Engineer: The target comes from a Flavobacterium T9SS type A sorting domain-containing protein: LSTNSFMTEALTVSPNPAQTHFTLSGGQAMHYTLYTLTGGWVSEGELTADSRTVSVVGLAPGVYLLALETEGLQQTVKVVVAP

The starting design is a 94-residue minibinder: SQMQILQFLYVRVDALEYLINMVDNLDPKDPRRDSIMREVKKSMREIKIEIDRIDKIIKNNPGISDDVKDAFKELQKKFDKTDNLVKDYDAKNQ

How does it sit?

Analyst: Helix 1 lies across the target's strands and neighbouring loops. Binder F8 rests on target Y35 and L65, binder L16 and L19 meet target L37, and binder D14 forms a salt bridge with target K78. Helix 3 reaches target loop residue F6. All structures and outcomes here are computed, not measured. Each candidate is compared with the template, the best design so far.

Engineer: What about Y10->V/V11->I/R12->Y/E74->N?

Analyst: Binder Y10 and E74 lie against target F6, and V11 against target T76 and K78. Binder R12 hydrogen-bonds to target L37's backbone and touches T38 and L65. Predicted affinity is lower, with no reliable placement. Several contacts are disturbed together, so no single swap takes the blame.

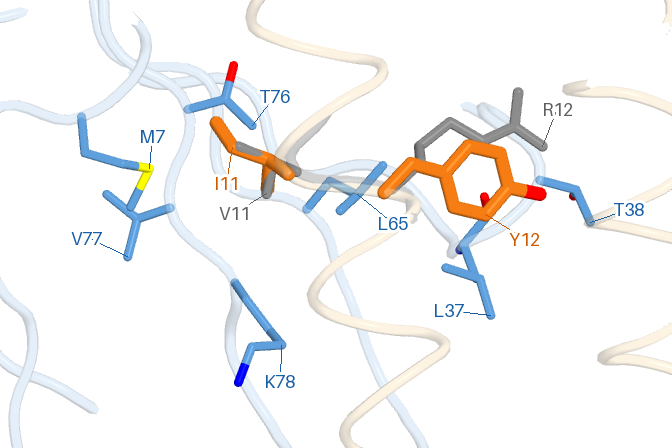
R12->Y and V11->I overlaid on the earlier pose near target L37, T38, T76 and K78, with old side chains gray, new ones orange and target residues blue. Here and below, any dashes link polar atoms that lie close in one sampled model; the text follows the consensus of the predictions, so the two can differ.

Engineer: And E46->I/D70->K?

Analyst: Neither position, in helices 2 and 3 respectively, holds a steady target contact. The pair gives higher predicted affinity and becomes the template. K70 grazes target S5, while binder E74 gains hydrogen bonds to S5 and packing against target N4. Helix 3 may sit better against that loop.

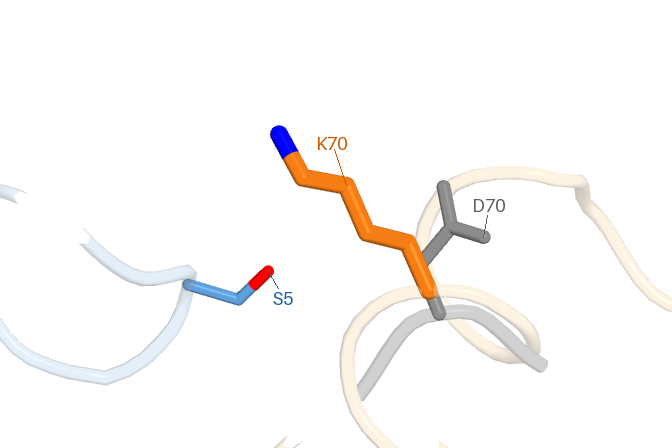
D70->K beside target S5.

Engineer: What does A71->T do?

Analyst: Binder A71, in helix 3, rests on target F6. With threonine, predicted affinity is lower and the pose uncertain. A branched, polar side chain may fit poorly against that ring.

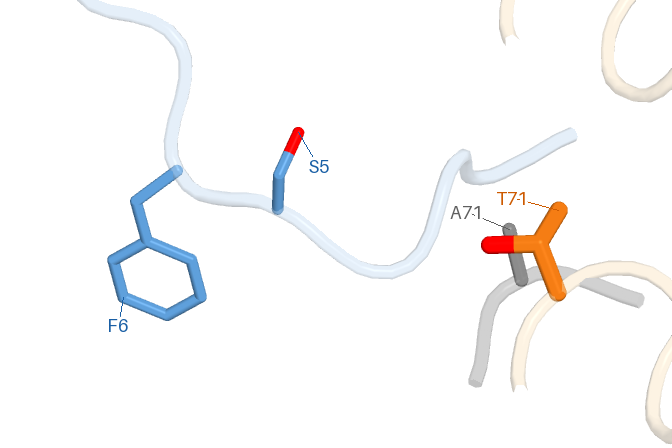
A71->T near target S5 and F6.

Engineer: How does Q7->H fare?

Analyst: Binder Q7, in helix 1, touches target F6 and hydrogen-bonds to T76, including its backbone. Predicted affinity is much lower, and no dependable pose emerges. In this template, the stiffer ring may be unable to reproduce glutamine's bonds.

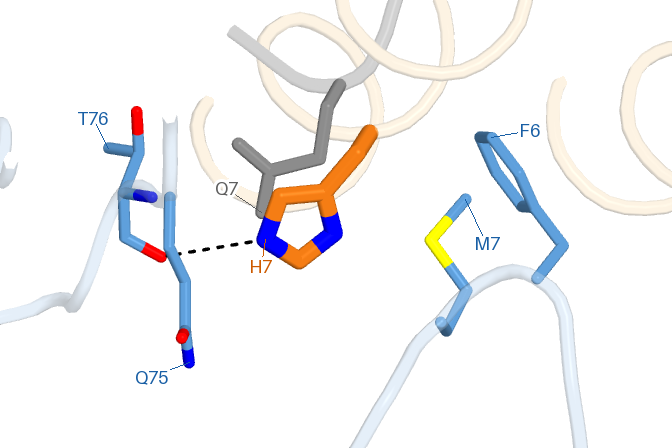
Q7->H near target F6, Q75 and T76.

Engineer: Suppose we take R12->H/A15->L/Y18->L/L75->V?

Analyst: In helix 1, R12 engages target L37 and L65, A15 meets K78, and Y18 covers V63 and V80. Binder L75 only brushes target F6. The result is far lower predicted affinity, without a settled pose. Crowding at 15 or losing the ring at 18 could contribute, but neither is isolated.

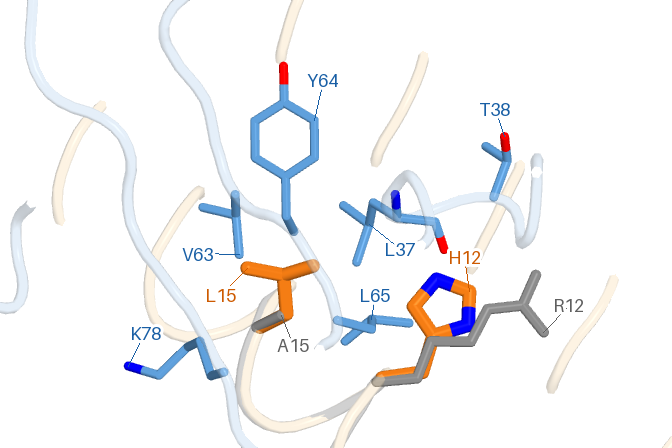
R12->H and A15->L overlaid on the earlier pose near target L37, V63, L65 and K78.

Engineer: What happens with Q7->N/I46->E?

Analyst: Binder Q7 has its bonds to target T76, while I46 has no consistent partner. Predicted affinity comes out lower, and the placement is unclear. Asparagine may be too short to reach T76, although restoring glutamate at 46 could also matter.

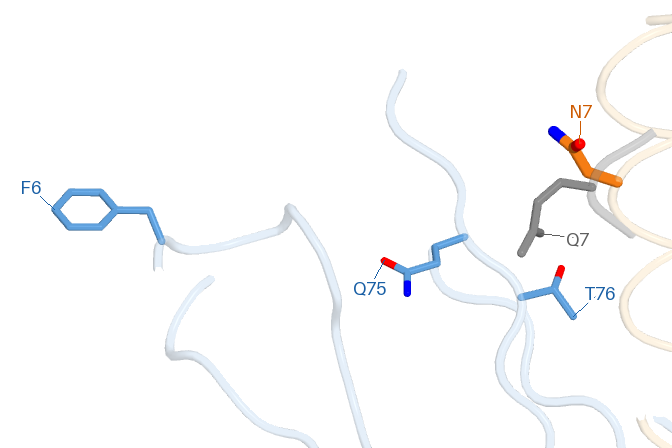
Q7->N near target F6, Q75 and T76.

Engineer: How about Q4->A/V11->T?

Analyst: Binder Q4 touches and hydrogen-bonds to target Q74, and V11 lies on target T76. Here predicted affinity is higher, so both swaps enter the template. A4 still touches Q74. T11 hydrogen-bonds to T76's backbone and also contacts V77 and K78. Threonine offers a hydroxyl on a valine-like shape, which plausibly suits an exposed strand backbone, though the swaps share the credit.

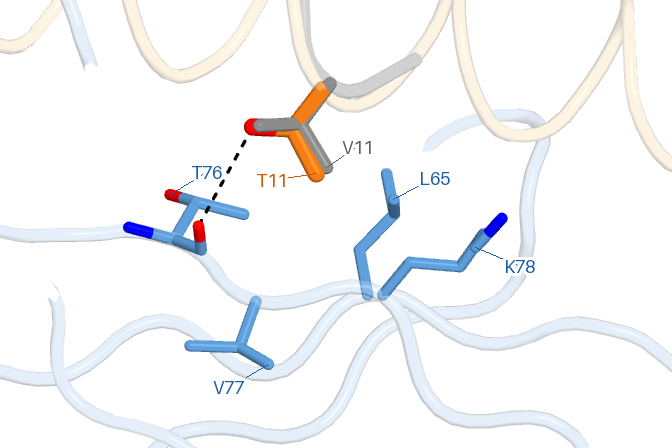
V11->T beside target L65, T76, V77 and K78.

Engineer: And with A4->Q/I5->M?

Analyst: Binder A4 sits against target Q74, and I5 makes no lasting contact. Lower predicted affinity follows. Q4 touches Q74 without regaining its hydrogen bond, M5 finds no partner, and binder Q7 adds a bond to target T76. These contacts don't explain the decline.

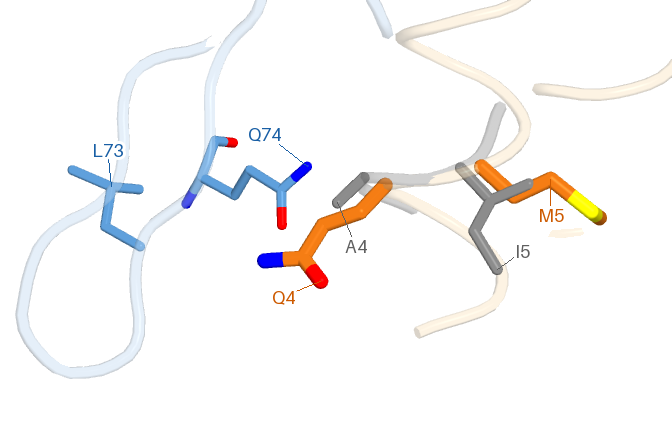
A4->Q and I5->M near target L73 and Q74.

Engineer: What comes of A15->G?

Analyst: Binder A15 leans on target K78. Glycine brings higher predicted affinity and is carried forward. It lightly touches target L37, V63 and K78, and binder T11 now reaches target L65. Glycine usually destabilizes helices, but removing the methyl may let this one settle closer.

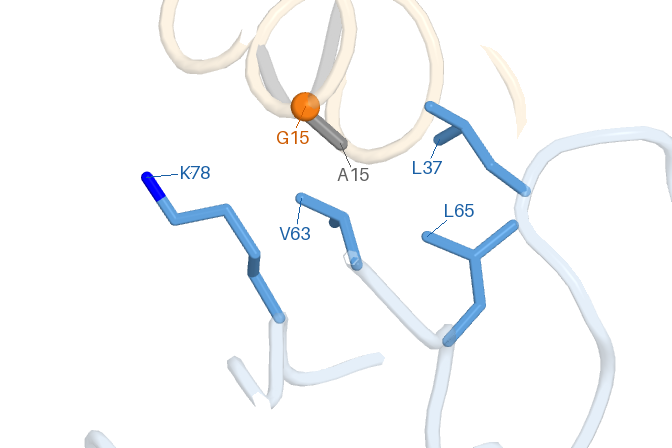
A15->G near target L37, V63, L65 and K78.

Engineer: Where does L16->V leave us?

Analyst: Binder L16 presses against target loop residue L37. Predicted affinity is much higher, making this the template. Valine keeps the same partner, so the contacts alone don't explain the gain. A shorter hydrophobic side chain may simply fit better.

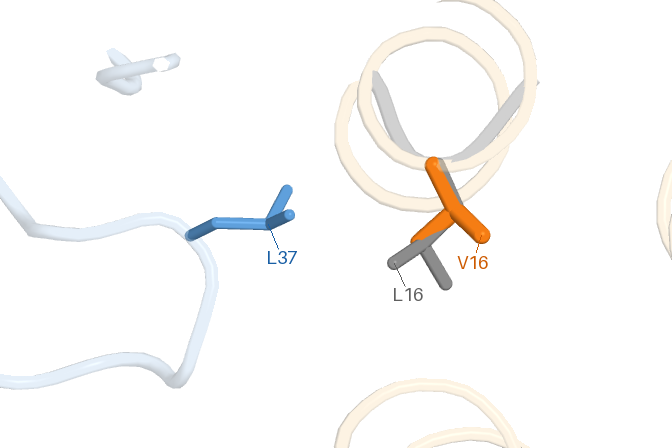
L16->V beside target L37.

Engineer: And V16->K?

Analyst: That replaces the valine resting on target L37. Predicted affinity drops far lower, and the binder has no trustworthy position. Lysine's length and charge probably suit this nonpolar contact poorly.

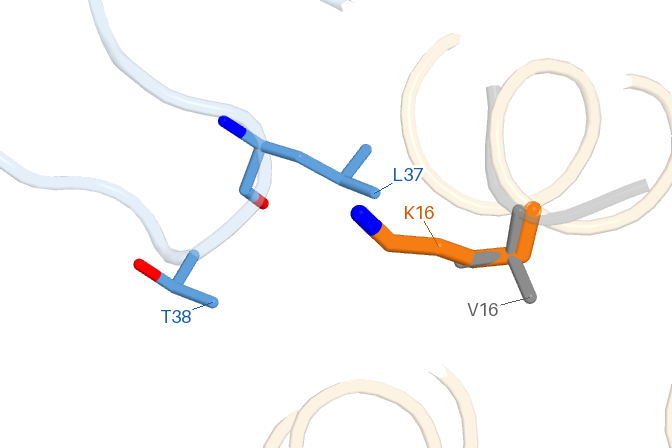
V16->K overlaid on the earlier pose near target L37 and T38.

Engineer: What about Q7->H/T82->V?

Analyst: Binder Q7 contacts target F6 and T76, bonding to the latter's backbone. T82, in helix 3, has no regular partner. Predicted affinity is essentially unchanged, so the template stays. H7 touches F6, Q75 and T76 without that bond, and V82 stays unengaged. Histidine's earlier penalty seems to depend on the surrounding sequence.

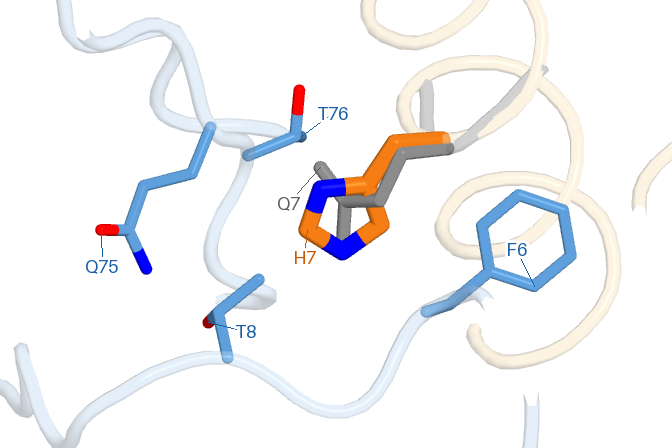
Q7->H near target F6, Q75 and T76.

Engineer: How does Q7->H/R12->S/I20->V/S43->A compare?

Analyst: Binder Q7 bonds to target T76's backbone. R12 bonds to the backbones of target L37 and T38 and touches L65. I20 has no steady contact, and S43, in helix 2, skims L37 and T38. Together they yield higher predicted affinity, and all join the template.

H7 makes the T76 backbone bond and contacts F6 and Q75. S12 merely grazes L37 and L65, and V20 remains unengaged. Binder A43 now packs against target L37, which binder L19 leaves, and binder I46 reaches target T38. Removing arginine's bulk may let helix 2 approach, though no swap is isolated.

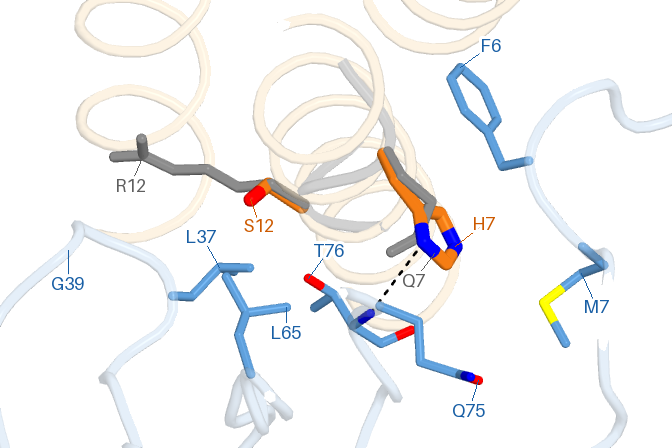
Q7->H and R12->S near target F6, L37, L65, Q75 and T76.

Engineer: What does V16->W give?

Analyst: Binder V16 still meets target L37. With tryptophan, predicted affinity is far lower and no convincing pose forms. Alongside leucine and lysine, this suggests that the site has little room.

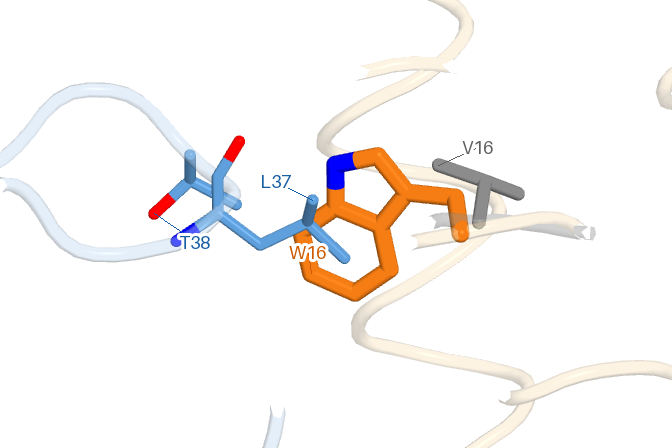
V16->W overlaid on the earlier pose near target L37 and T38.

Engineer: And A4->L/A43->S?

Analyst: Binder A4 touches target Q74, and A43 touches target L37. This candidate has lower predicted affinity, although both contacts persist. Extra bulk at 4 or a hydroxyl against L37 might be responsible.

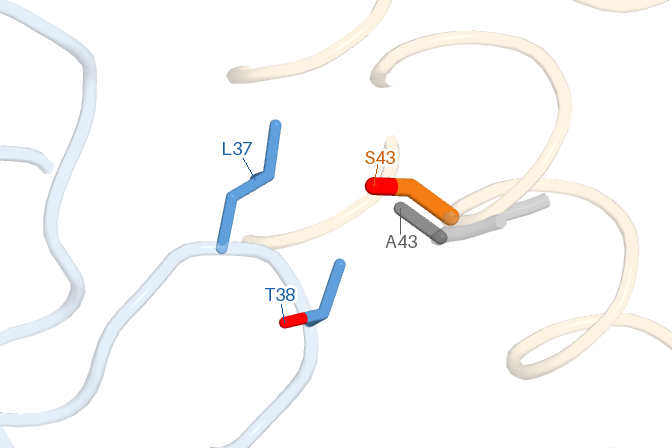
A43->S beside target L37 and T38.

Engineer: How does E39->N do?

Analyst: Binder E39, in helix 2, just brushes target T38. Predicted affinity ends up lower. Asparagine makes the same faint contact, leaving the cause unclear, though it is generally less comfortable in helices.

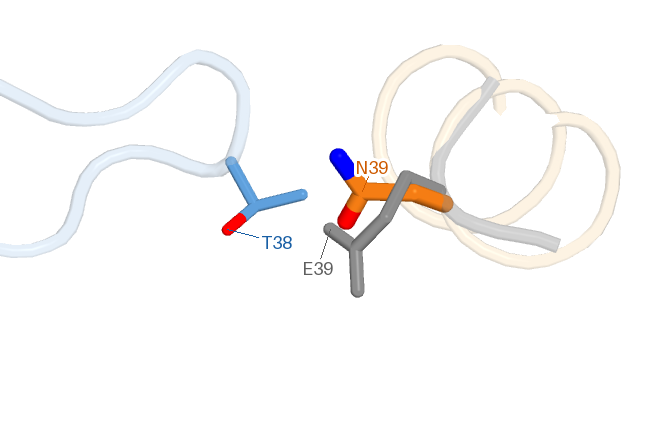
E39->N near target T38.

Engineer: What about Y10->F?

Analyst: Binder Y10 lies against target N4 and F6. Predicted affinity is about level, and the template keeps tyrosine. F10 retains F6 but loses N4, suggesting that the hydroxyl contributes little.

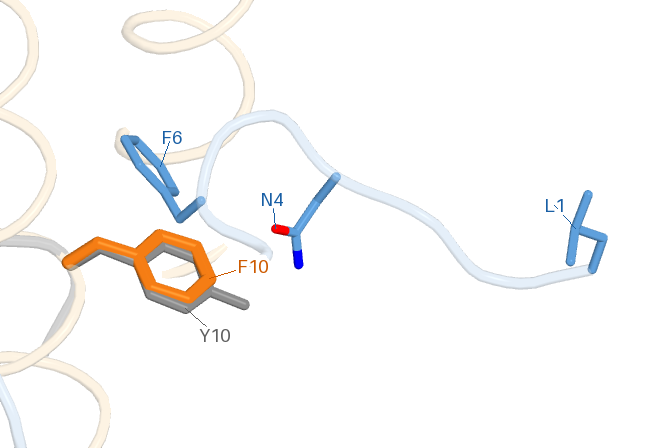
Y10->F near target L1, N4 and F6.

Engineer: Which design is best overall?

Analyst: The template carrying Q4->A/Q7->H/V11->T/R12->S/A15->G/L16->V/I20->V/S43->A/E46->I/D70->K. Its predicted affinity is far higher than the starting design's, and its modelled interface is confident.

Its sequence is: SQMAILHFLYTSVDGVEYLVNMVDNLDPKDPRRDSIMREVKKAMRIIKIEIDRIDKIIKNNPGISDDVKKAFKELQKKFDKTDNLVKDYDAKNQ

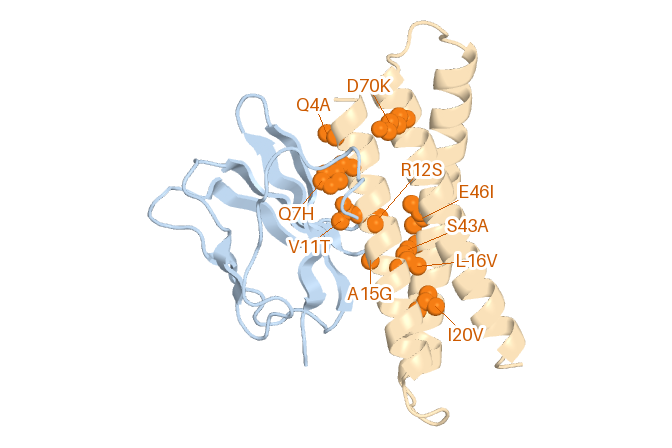
The whole final complex, with the target pale blue, the binder pale orange and side chains that differ from the start as orange spheres.

Engineer: So what does this target want from a binder?

Analyst: The predictions favor a close-fitting helix 1, with glycine at binder position 15 and a compact hydrophobic residue at 16 against target L37. Within combined swaps, they also favor small residues at 4, 12 and 43, threonine at 11 along target T76 to K78, and I46 with K70. Position 7 accommodates a donor to T76's backbone, with histidine depending on context.

Target F6 takes an aromatic ring at binder 10 and alanine at 71, while binder E74 bonds to target S5. Binder F8 covers target Y35 and L65, Y18 covers V63 and V80, and D14 pairs with K78, though none of these is varied alone. The predictions argue against long, bulky or charged side chains at 16, threonine at 71 and asparagine at 39.